# Antibody Fv design against a Marinilabiliaceae biotin carboxyl carrier protein

Target, biotin carboxyl carrier protein from Marinilabiliaceae: MKTLAKNGNRQEEIKVLNRDGSLLTVAIGEREYTLDIEKVENGVYSVLHKGKSHNMEIIKNGNKNHYTVNTQYKSFDIEIAPATPAANRTAKNGKLIEKIKAPIPGKIVSVKVKIGDLVEANQTLIVLSAMKMENELKSPIKGVVKDVTVKKDDVVRENFVLVEVKALD

Starting Fv, numbered sequentially along each chain, with its residues marked VH or VL below: VH: QVQLQQPGAEVVKPGASVRLSCKASGYTRTSDFINWVKQRPGQGLEWIGNIYTYDGGTNHNEKFKSKATLTADTSSSTAYMQLSSLTSDDSAVYYCARYYYSPDESGYWGQGTTLTVSS VL: DVQMTQSPASLSVSVGETVTITCRASENVDFMVAWYQQKQGKSPQLLVYAASSLGAGVPSRFSGSGSGTQYSLKINSLQSEDFGSYYCQHSFSSTDTFGSGTKLEIK

Co-folded model of the target and the binder:
Amino acid sequence: MKTLAKNGNRQEEIKVLNRDGSLLTVAIGEREYTLDIEKVENGVYSVLHKGKSHNMEIIKNGNKNHYTVNTQYKSFDIEIAPATPAANRTAKNGKLIEKIKAPIPGKIVSVKVKIGDLVEANQTLIVLSAMKMENELKSPIKGVVKDVTVKKDDVVRENFVLVEVKALD
Amino acid sequence: QVQLQQPGAEVVKPGASVRLSCKASGYTRTSDFINWVKQRPGQGLEWIGNIYTYDGGTNHNEKFKSKATLTADTSSSTAYMQLSSLTSDDSAVYYCARYYYSPDESGYWGQGTTLTVSS
Amino acid sequence: DVQMTQSPASLSVSVGETVTITCRASENVDFMVAWYQQKQGKSPQLLVYAASSLGAGVPSRFSGSGSGTQYSLKINSLQSEDFGSYYCQHSFSSTDTFGSGTKLEIK
Repeated sequence: MKTLAKNGNRQEEIKVLNRDGSLLTVAIGEREYTLDIEKVENGVYSVLHKGKSHNMEIIKNGNKNHYTVNTQYKSFDIEIAPATPAANRTAKNGKLIEKIKAPIPGKIVSVKVKIGDLVEANQTLIVLSAMKMENELKSPIKGVVKDVTVKKDDVVRENFVLVEVKALD
Repeated sequence: QVQLQQPGAEVVKPGASVRLSCKASGYTRTSDFINWVKQRPGQGLEWIGNIYTYDGGTNHNEKFKSKATLTADTSSSTAYMQLSSLTSDDSAVYYCARYYYSPDESGYWGQGTTLTVSS
Repeated sequence: DVQMTQSPASLSVSVGETVTITCRASENVDFMVAWYQQKQGKSPQLLVYAASSLGAGVPSRFSGSGSGTQYSLKINSLQSEDFGSYYCQHSFSSTDTFGSGTKLEIK
């Protein structure tokens, strides 16, 4: 499993190679590390690497996948993400706006919504014909349709923004 | 009526850079892909790349990735292509184009800019 | 990258004849093929998109067909204004590719 660990503008791809009891073998970039990790108390860990002990405190800072890691000398803010994160959301005025994009080139078969419509999560917004299939493109959130950029029979290329949905709070 | 306006001609010296413009007018859409196409005299059409004016994302023909830099200014509805390190092989007509295909629209091409790279 | 192999490179034909130009993609492009006409000194103009859909204002003597890797443009009852160059293009991926072109000359 590949994971991205981010600290400010630095990020590293991490792959767990083996776990055997307290021993963890990981690859970070091209280098391999074997760590002996013991939980000392809640949120506190002792990590042995090449005979050196590294004690650290890991605090979840309220956001999903964000951690503060405190060591003897430094504190790190770490974000954990999949190696290929999906980030097509844009916040505006503190509200989430979802952009529904064409995932592959194709022809618009039908447009199920108009500007101003209230939509539910998983509600079909657009039907796109591609790869000999009709693809239903659904809202990821409950919200209000803010823009519709296409009509029936339009041909669109990959990543063309088809619909914008603004989240309800 | 959508129009893509390009300057008719540019003359530049070898080794220089040039920035070609493509101004959209009569636009009914807020965002689109703007494509750039090269045609040398007596030759066919060669796709350079495009820019999505929604987010500034670009795609390039690998052949042109280091030659052409694509940008857009949404406040002036203008797309730009900068060509660097010009040689005589860069002398060509350069078109900008909007390939949006629908039953009631024909897609839009600029008239092209003739670029001459000459001492 | 997808290659578009267009044939023939040129044709010399008479007014009133029927012409077929072909384009083969190196891989499936799922109907995302367009055909353009270019008259000398002019910008290309769309004839057909999505393999078989006529562009706005295009005469019905033009038609496109094909699927997968094989696509054709047909011109029925050729008119004198149809001379020029013709290009296929795919837009299935994040990159586009034009065919090499077909020069149509009136005999």

All structures and mutation effects came from computational predictions, not measurements.

Round 1. VH R29→M replaced a CDR-H1 arginine that formed a salt bridge with target D154, hydrogen-bonded to the T149 backbone and lay near the like-charged K151. The short version: likely much worse binding. No reliable pose emerged, and the starting Fv remained the working design. Methionine has neither arginine's charge nor its hydrogen-bond donors, which probably mattered beside D154.

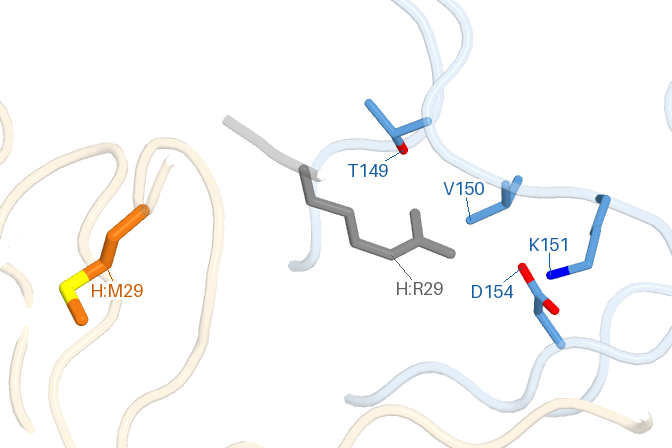
VH R29→M overlaid on the earlier pose near target T149, K151 and D154, with the old side chain gray, the new one orange and target residues blue. Each close-up shows one of several predicted models, with close polar atoms joined by dashes; the text goes by what most predictions agree on, which may be fewer bonds.

Round 2. VH F33→W was paired with VL D30→E. The phenylalanine had packed against target R157 and F160, while the aspartate touched M131 and hydrogen-bonded to its backbone. Following these mutations, the complex showed severely impaired predicted binding, and both were dropped. The variant could not be placed with confidence. Either larger side chain might have disturbed a close fit.

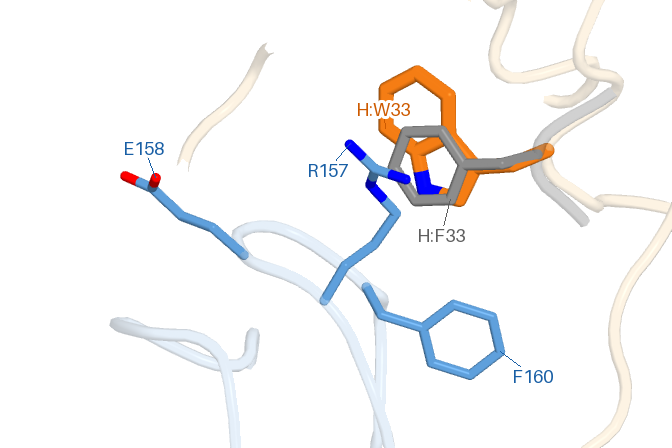
VH F33→W overlaid on the earlier pose beside target R157, E158 and F160.

Round 3. VH F33→D and VH P103→Q changed the ring lying against target R157 and F160 and the CDR-H3 proline resting on D153. The variant's modelled interaction lost a great deal of strength against the working design, which stayed in place. Again there was no trustworthy pose. Losing the aromatic surface or the proline's backbone restraint could each have been responsible.

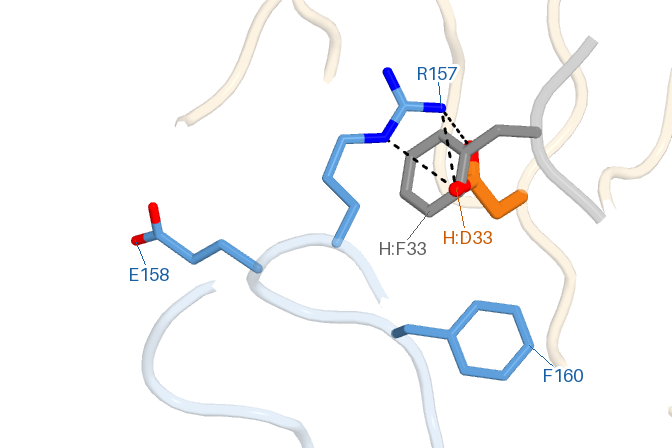
VH F33→D with target R157, E158 and F160.

Round 4. VH F33→W, at the contact with target R157 and F160, was combined with VH Y54→D. That CDR-H2 tyrosine had packed on K99 and V161 and hydrogen-bonded to E164. In short, binding was likely far worse, and neither mutation was kept. No convincing complex formed in the prediction. Aspartate would remove the ring and bring negative charge toward E164, although the tryptophan was also suspect.

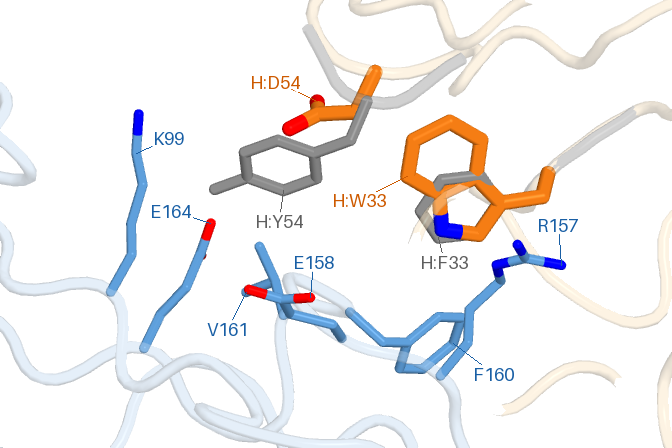
VH Y54→D and VH F33→W overlaid on the earlier pose among target K99, R157, F160, V161 and E164.

Round 5. VL S53→P altered a CDR-L2 serine with no consistent target contact. Following the mutation, predicted binding was essentially unchanged, and the working design kept serine. Proline made no steady contact either, though nearby VL A50 now touched target V155. The position was probably too peripheral to matter much.

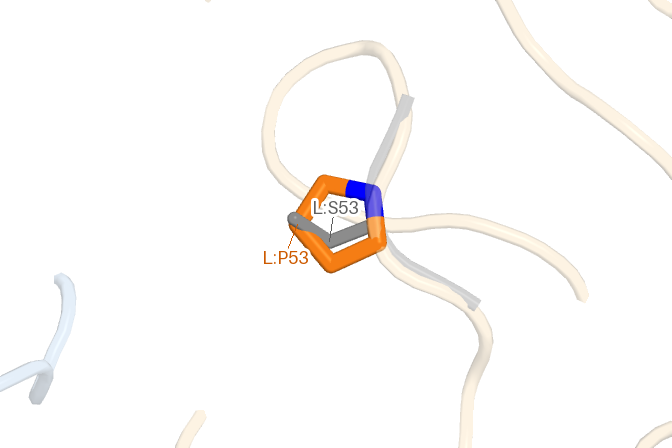
VL S53→P, with the old binder overlaid on the new pose and no target residue close enough to draw.

Round 6. VH N50→W replaced a CDR-H2 asparagine that only grazed target R157. The variant's predicted interaction gained strength, and it became the working design. Tryptophan packed against R157, and VH Y100 picked up a contact with target V150. A broad aromatic ring suits arginine's long chain and flat, charged tip, so it plausibly filled space that asparagine had left open.

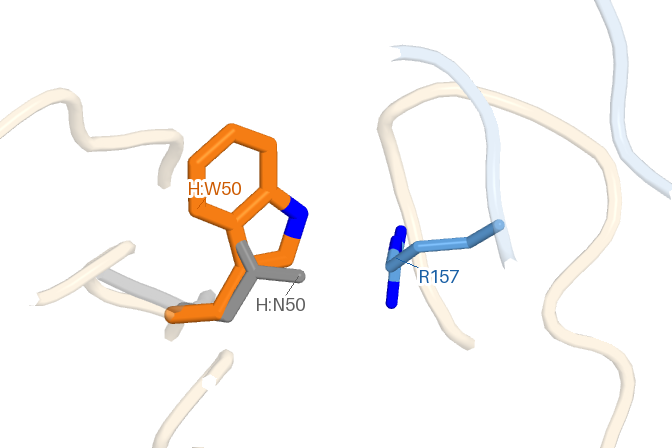
VH N50→W beside target R157.

Round 7. VH Y100→I changed a CDR-H3 tyrosine that packed on target V150, D154 and F160 and hydrogen-bonded to D154. The short version: likely better binding, so isoleucine was carried forward. The pose shifted, with isoleucine settling against V156 and F160 and VL A50 meeting V155. An aliphatic side chain apparently fitted this hydrophobic patch well enough to outweigh the lost hydrogen bond.

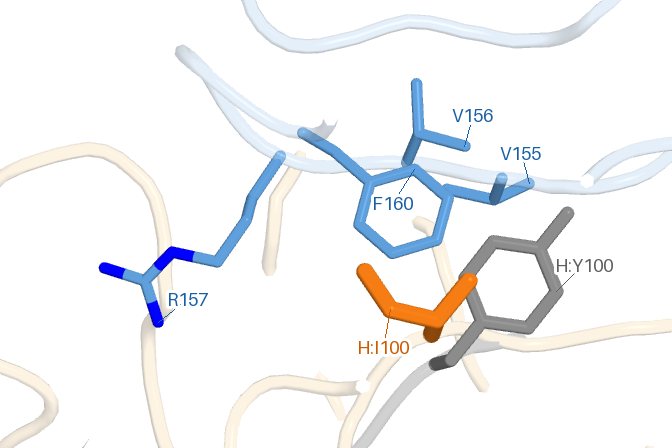
VH Y100→I near target V155, V156, R157 and F160, with the old binder overlaid on the new pose.

Round 8. VH I100→M came with VH E105→Y. The isoleucine had packed on target V156 and F160, and the glutamate formed a salt bridge with K151. Following the pair, the complex showed impaired predicted binding, and both were discarded. In a shifted pose, methionine lay against D154 and F160, tyrosine found no steady partner, and VH S102 lost its hydrogen bond to D154. The missing salt bridge was a plausible cause, but E105→Y was not tested alone.

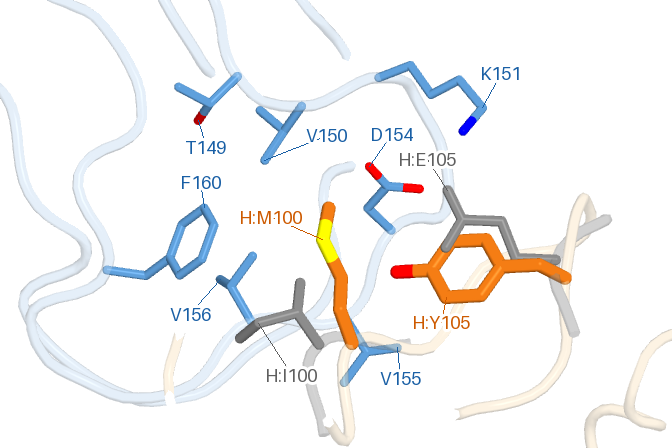
VH I100→M and VH E105→Y with target K151, D154, V156 and F160.

Round 9. VH S31→K lengthened a CDR-H1 residue that just brushed target F160. The modelled interaction lost strength against the working design, so serine stayed. Lysine also only brushed F160, but the pose moved, separating VH I100 from target V156 and VL A50 from V155. That lost packing may explain the decline, though the contacts did not show why the pose changed.

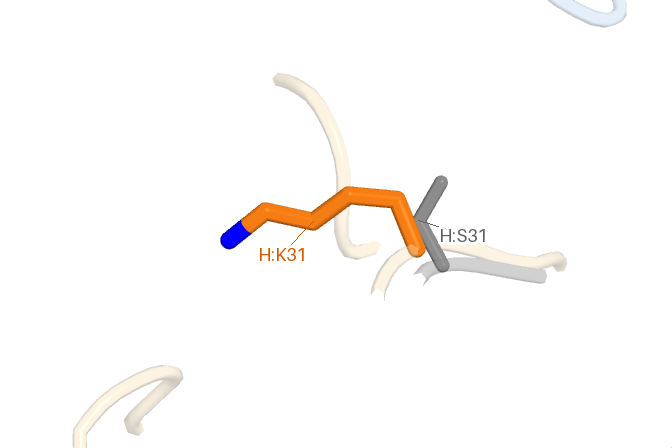
VH S31→K, with no target residue close enough to draw.

Round 10. VH Y54→V was tried with VL D30→A. The tyrosine had packed on target K99, V161 and E164 and hydrogen-bonded to E164, whereas the aspartate by now hardly touched M131. Put briefly, binding was likely much worse, and the pair was set aside. No dependable pose was found. Valine lacks tyrosine's reach and hydroxyl, making it the likelier cause, although the effects were not separated.

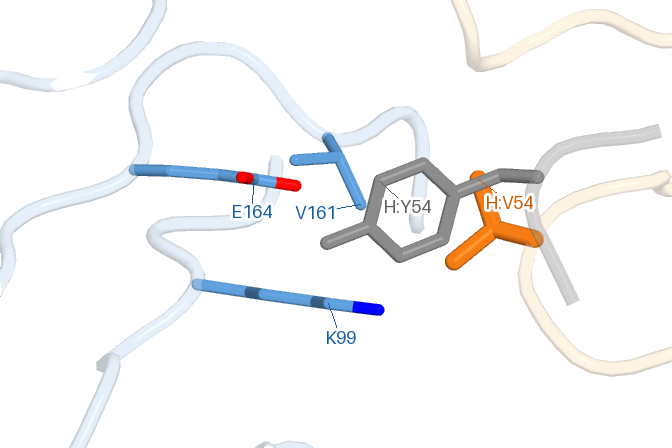
VH Y54→V with target K99, V161 and E164.

Round 11. VH I100→S and VH Y101→K changed the residue packed on target V156 and F160 and its neighbour, whose backbone hydrogen-bonded to that of V155. Following these mutations, predicted binding was impaired, and neither was retained. The pose shifted and serine barely reached V155. Lysine preserved the backbone bond, packed on D154 and F160 and formed a salt bridge with D154, but sat near the positive K151. VH S102 lost its hydrogen bond to D154, and VH P103 left D153. New contacts, including a salt bridge from VH D55 to target K101, apparently did not make up for the losses.

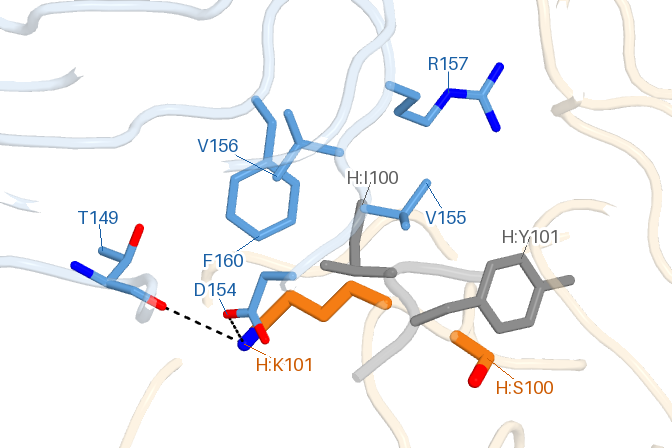
VH Y101→K and VH I100→S near target D154, V155, V156 and F160.

Round 12. VL Y49→D replaced a framework tyrosine that packed on target V155. The variant's computed interaction was far weaker than that of the working design, and tyrosine was kept. Aspartate still touched V155 in a shifted pose, and VH Y99 gained contact with V156. A small charged group was probably a poor cover for valine, especially with the acidic D153 and D154 close by on the target.

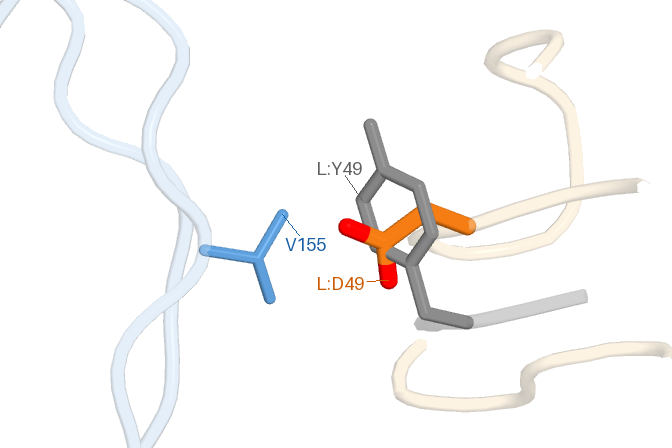
VL Y49→D beside target V155.

Round 13. VH R29→F was combined with VL F31→I. The arginine had formed its salt bridge with target D154, near K151, and the phenylalanine had packed on M131. The short version: likely far worse binding, and both were dropped. Neither new residue held a steady contact, and as the pose moved, VH I100 came away from V156 and F160. Losing arginine could have been enough, given round 1, but the VL mutation may have contributed.

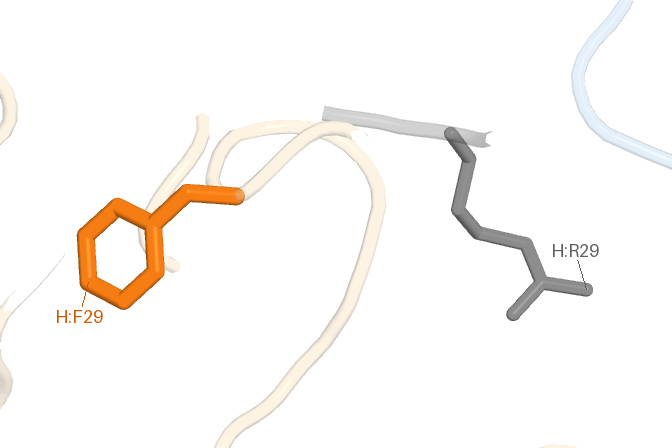
VH R29→F, with the old binder overlaid on the new pose and no target residue close enough to draw.

Round 14. VH R29→H changed the same partner of target D154, this time alone. Following the mutation, the complex showed greatly impaired predicted binding, so arginine remained. Histidine only skimmed T149, and the shifted pose again cost VH I100 its contacts with V156 and F160. Like methionine and phenylalanine, the mostly neutral histidine could not supply a long, positive side chain, suggesting that the salt bridge helped position the whole Fv.

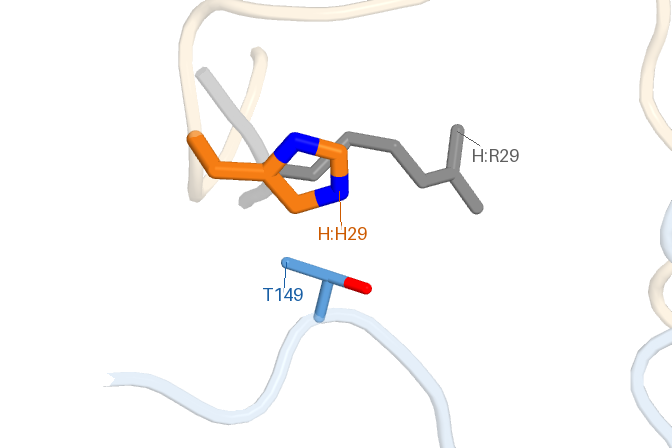
VH R29→H near target T149, with the old binder overlaid on the new pose.

Round 15. VH Y99→F was paired with VL S91→T, at CDR-H3 and CDR-L3 positions that lightly touched target V155 and R157, respectively. The predicted interaction gained strength, and both mutations entered the working design. Phenylalanine made no steady contact, and threonine only grazed P105 and R157. The pose shifted, however, letting VH Y101 pack on V155 and the VL S94 backbone hydrogen-bond to R157. The benefit was probably indirect and could not be assigned to either mutation.

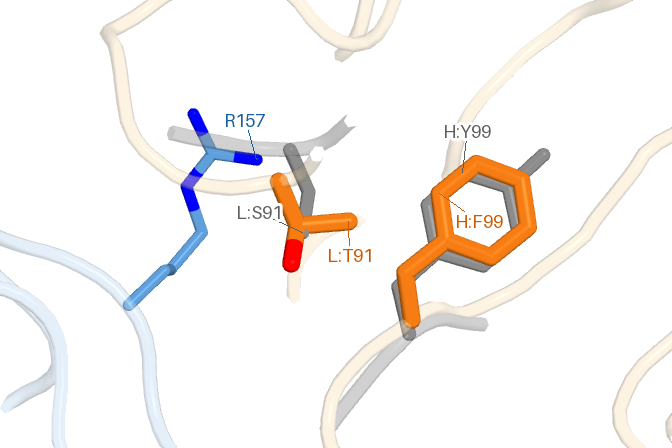
VL S91→T and VH Y99→F with target R157.

Round 16. VH I100→M was tested alone, with isoleucine now packing on target V156, R157 and F160. In short, there was likely no real change in binding, and isoleucine stayed. Methionine touched the same residues, while VH S102 gained a hydrogen bond to K151 and VH Y101 lost its packing on V155. The site seemed to accept either nonpolar chain, pointing toward VH E105→Y as the problem in round 8, although the backgrounds differed.

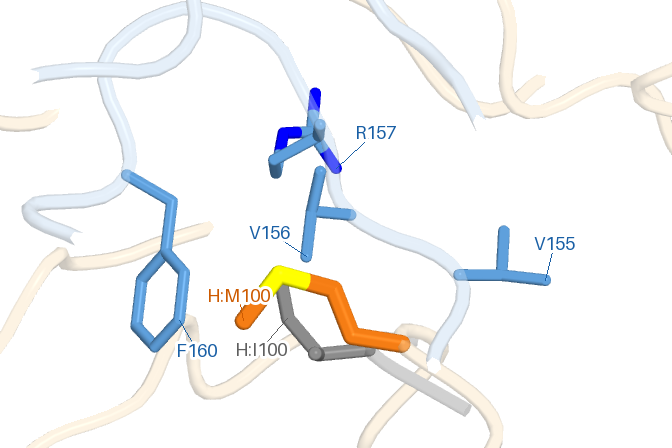
VH I100→M among target V155, V156, R157 and F160.

Round 17. VH D32→L came with VH Y101→W. The CDR-H1 aspartate had barely met target F160, while the tyrosine packed on V155 and shared a backbone hydrogen bond with it. Following the pair, predicted binding was severely impaired, and neither was adopted. Leucine had no steady contact, and tryptophan kept both interactions with V155. These contacts did not explain so large a drop.

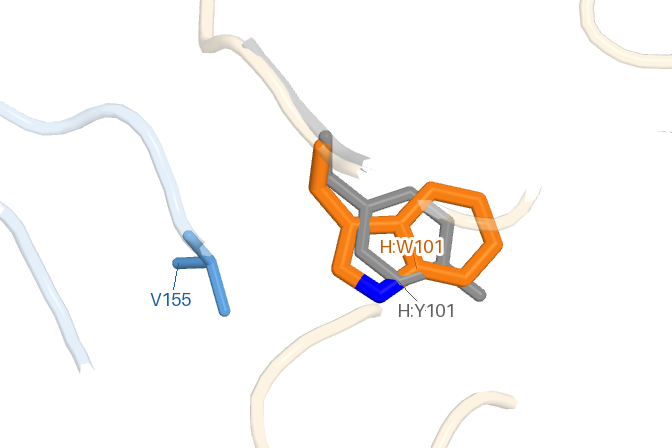
VH Y101→W beside target V155.

The best design was the one from round 15, carrying VH N50→W, VH Y99→F, VH Y100→I and VL S91→T. It had a confidently modelled interface and was predicted to bind far better than the starting Fv.

Final Fv: VH: QVQLQQPGAEVVKPGASVRLSCKASGYTRTSDFINWVKQRPGQGLEWIGWIYTYDGGTNHNEKFKSKATLTADTSSSTAYMQLSSLTSDDSAVYYCARFIYSPDESGYWGQGTTLTVSS VL: DVQMTQSPASLSVSVGETVTITCRASENVDFMVAWYQQKQGKSPQLLVYAASSLGAGVPSRFSGSGSGTQYSLKINSLQSEDFGSYYCQHTFSSTDTFGSGTKLEIK

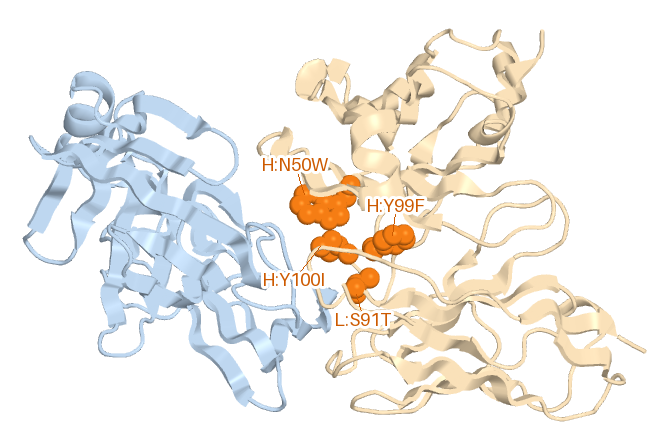
The whole final complex, with the target pale blue, the binder pale orange and side chains that differ from the start shown as orange spheres.

Against this target, the predictions favored a binder built around the stretch from D154 to V161. Target D154 called for arginine at VH 29, with VH S102 adding a hydrogen bond. Target R157 was best served by tryptophan at VH 50, alongside VH F33, a salt bridge from VL D96 and backbone hydrogen bonds from VL S93 and S94. The V156 and F160 patch preferred isoleucine to tyrosine at VH 100 and accepted methionine about equally well.

Target V155 favored nonpolar cover from VL Y49, VL M32 and VH Y101, the last also pairing with its backbone. At the edges, VH Y52 and Y54 supplied rings and hydrogen bonds around target V161 and E164, while VL F92 and D30 met P105 and M131.

The predictions argued most clearly against replacing VH R29 or putting aspartate at VL 49, and less strongly against lysine at VH 31. Changes to VH F33, Y54, Y101 and E105 also fared poorly, but only in paired mutations, so the case for preserving each was less certain.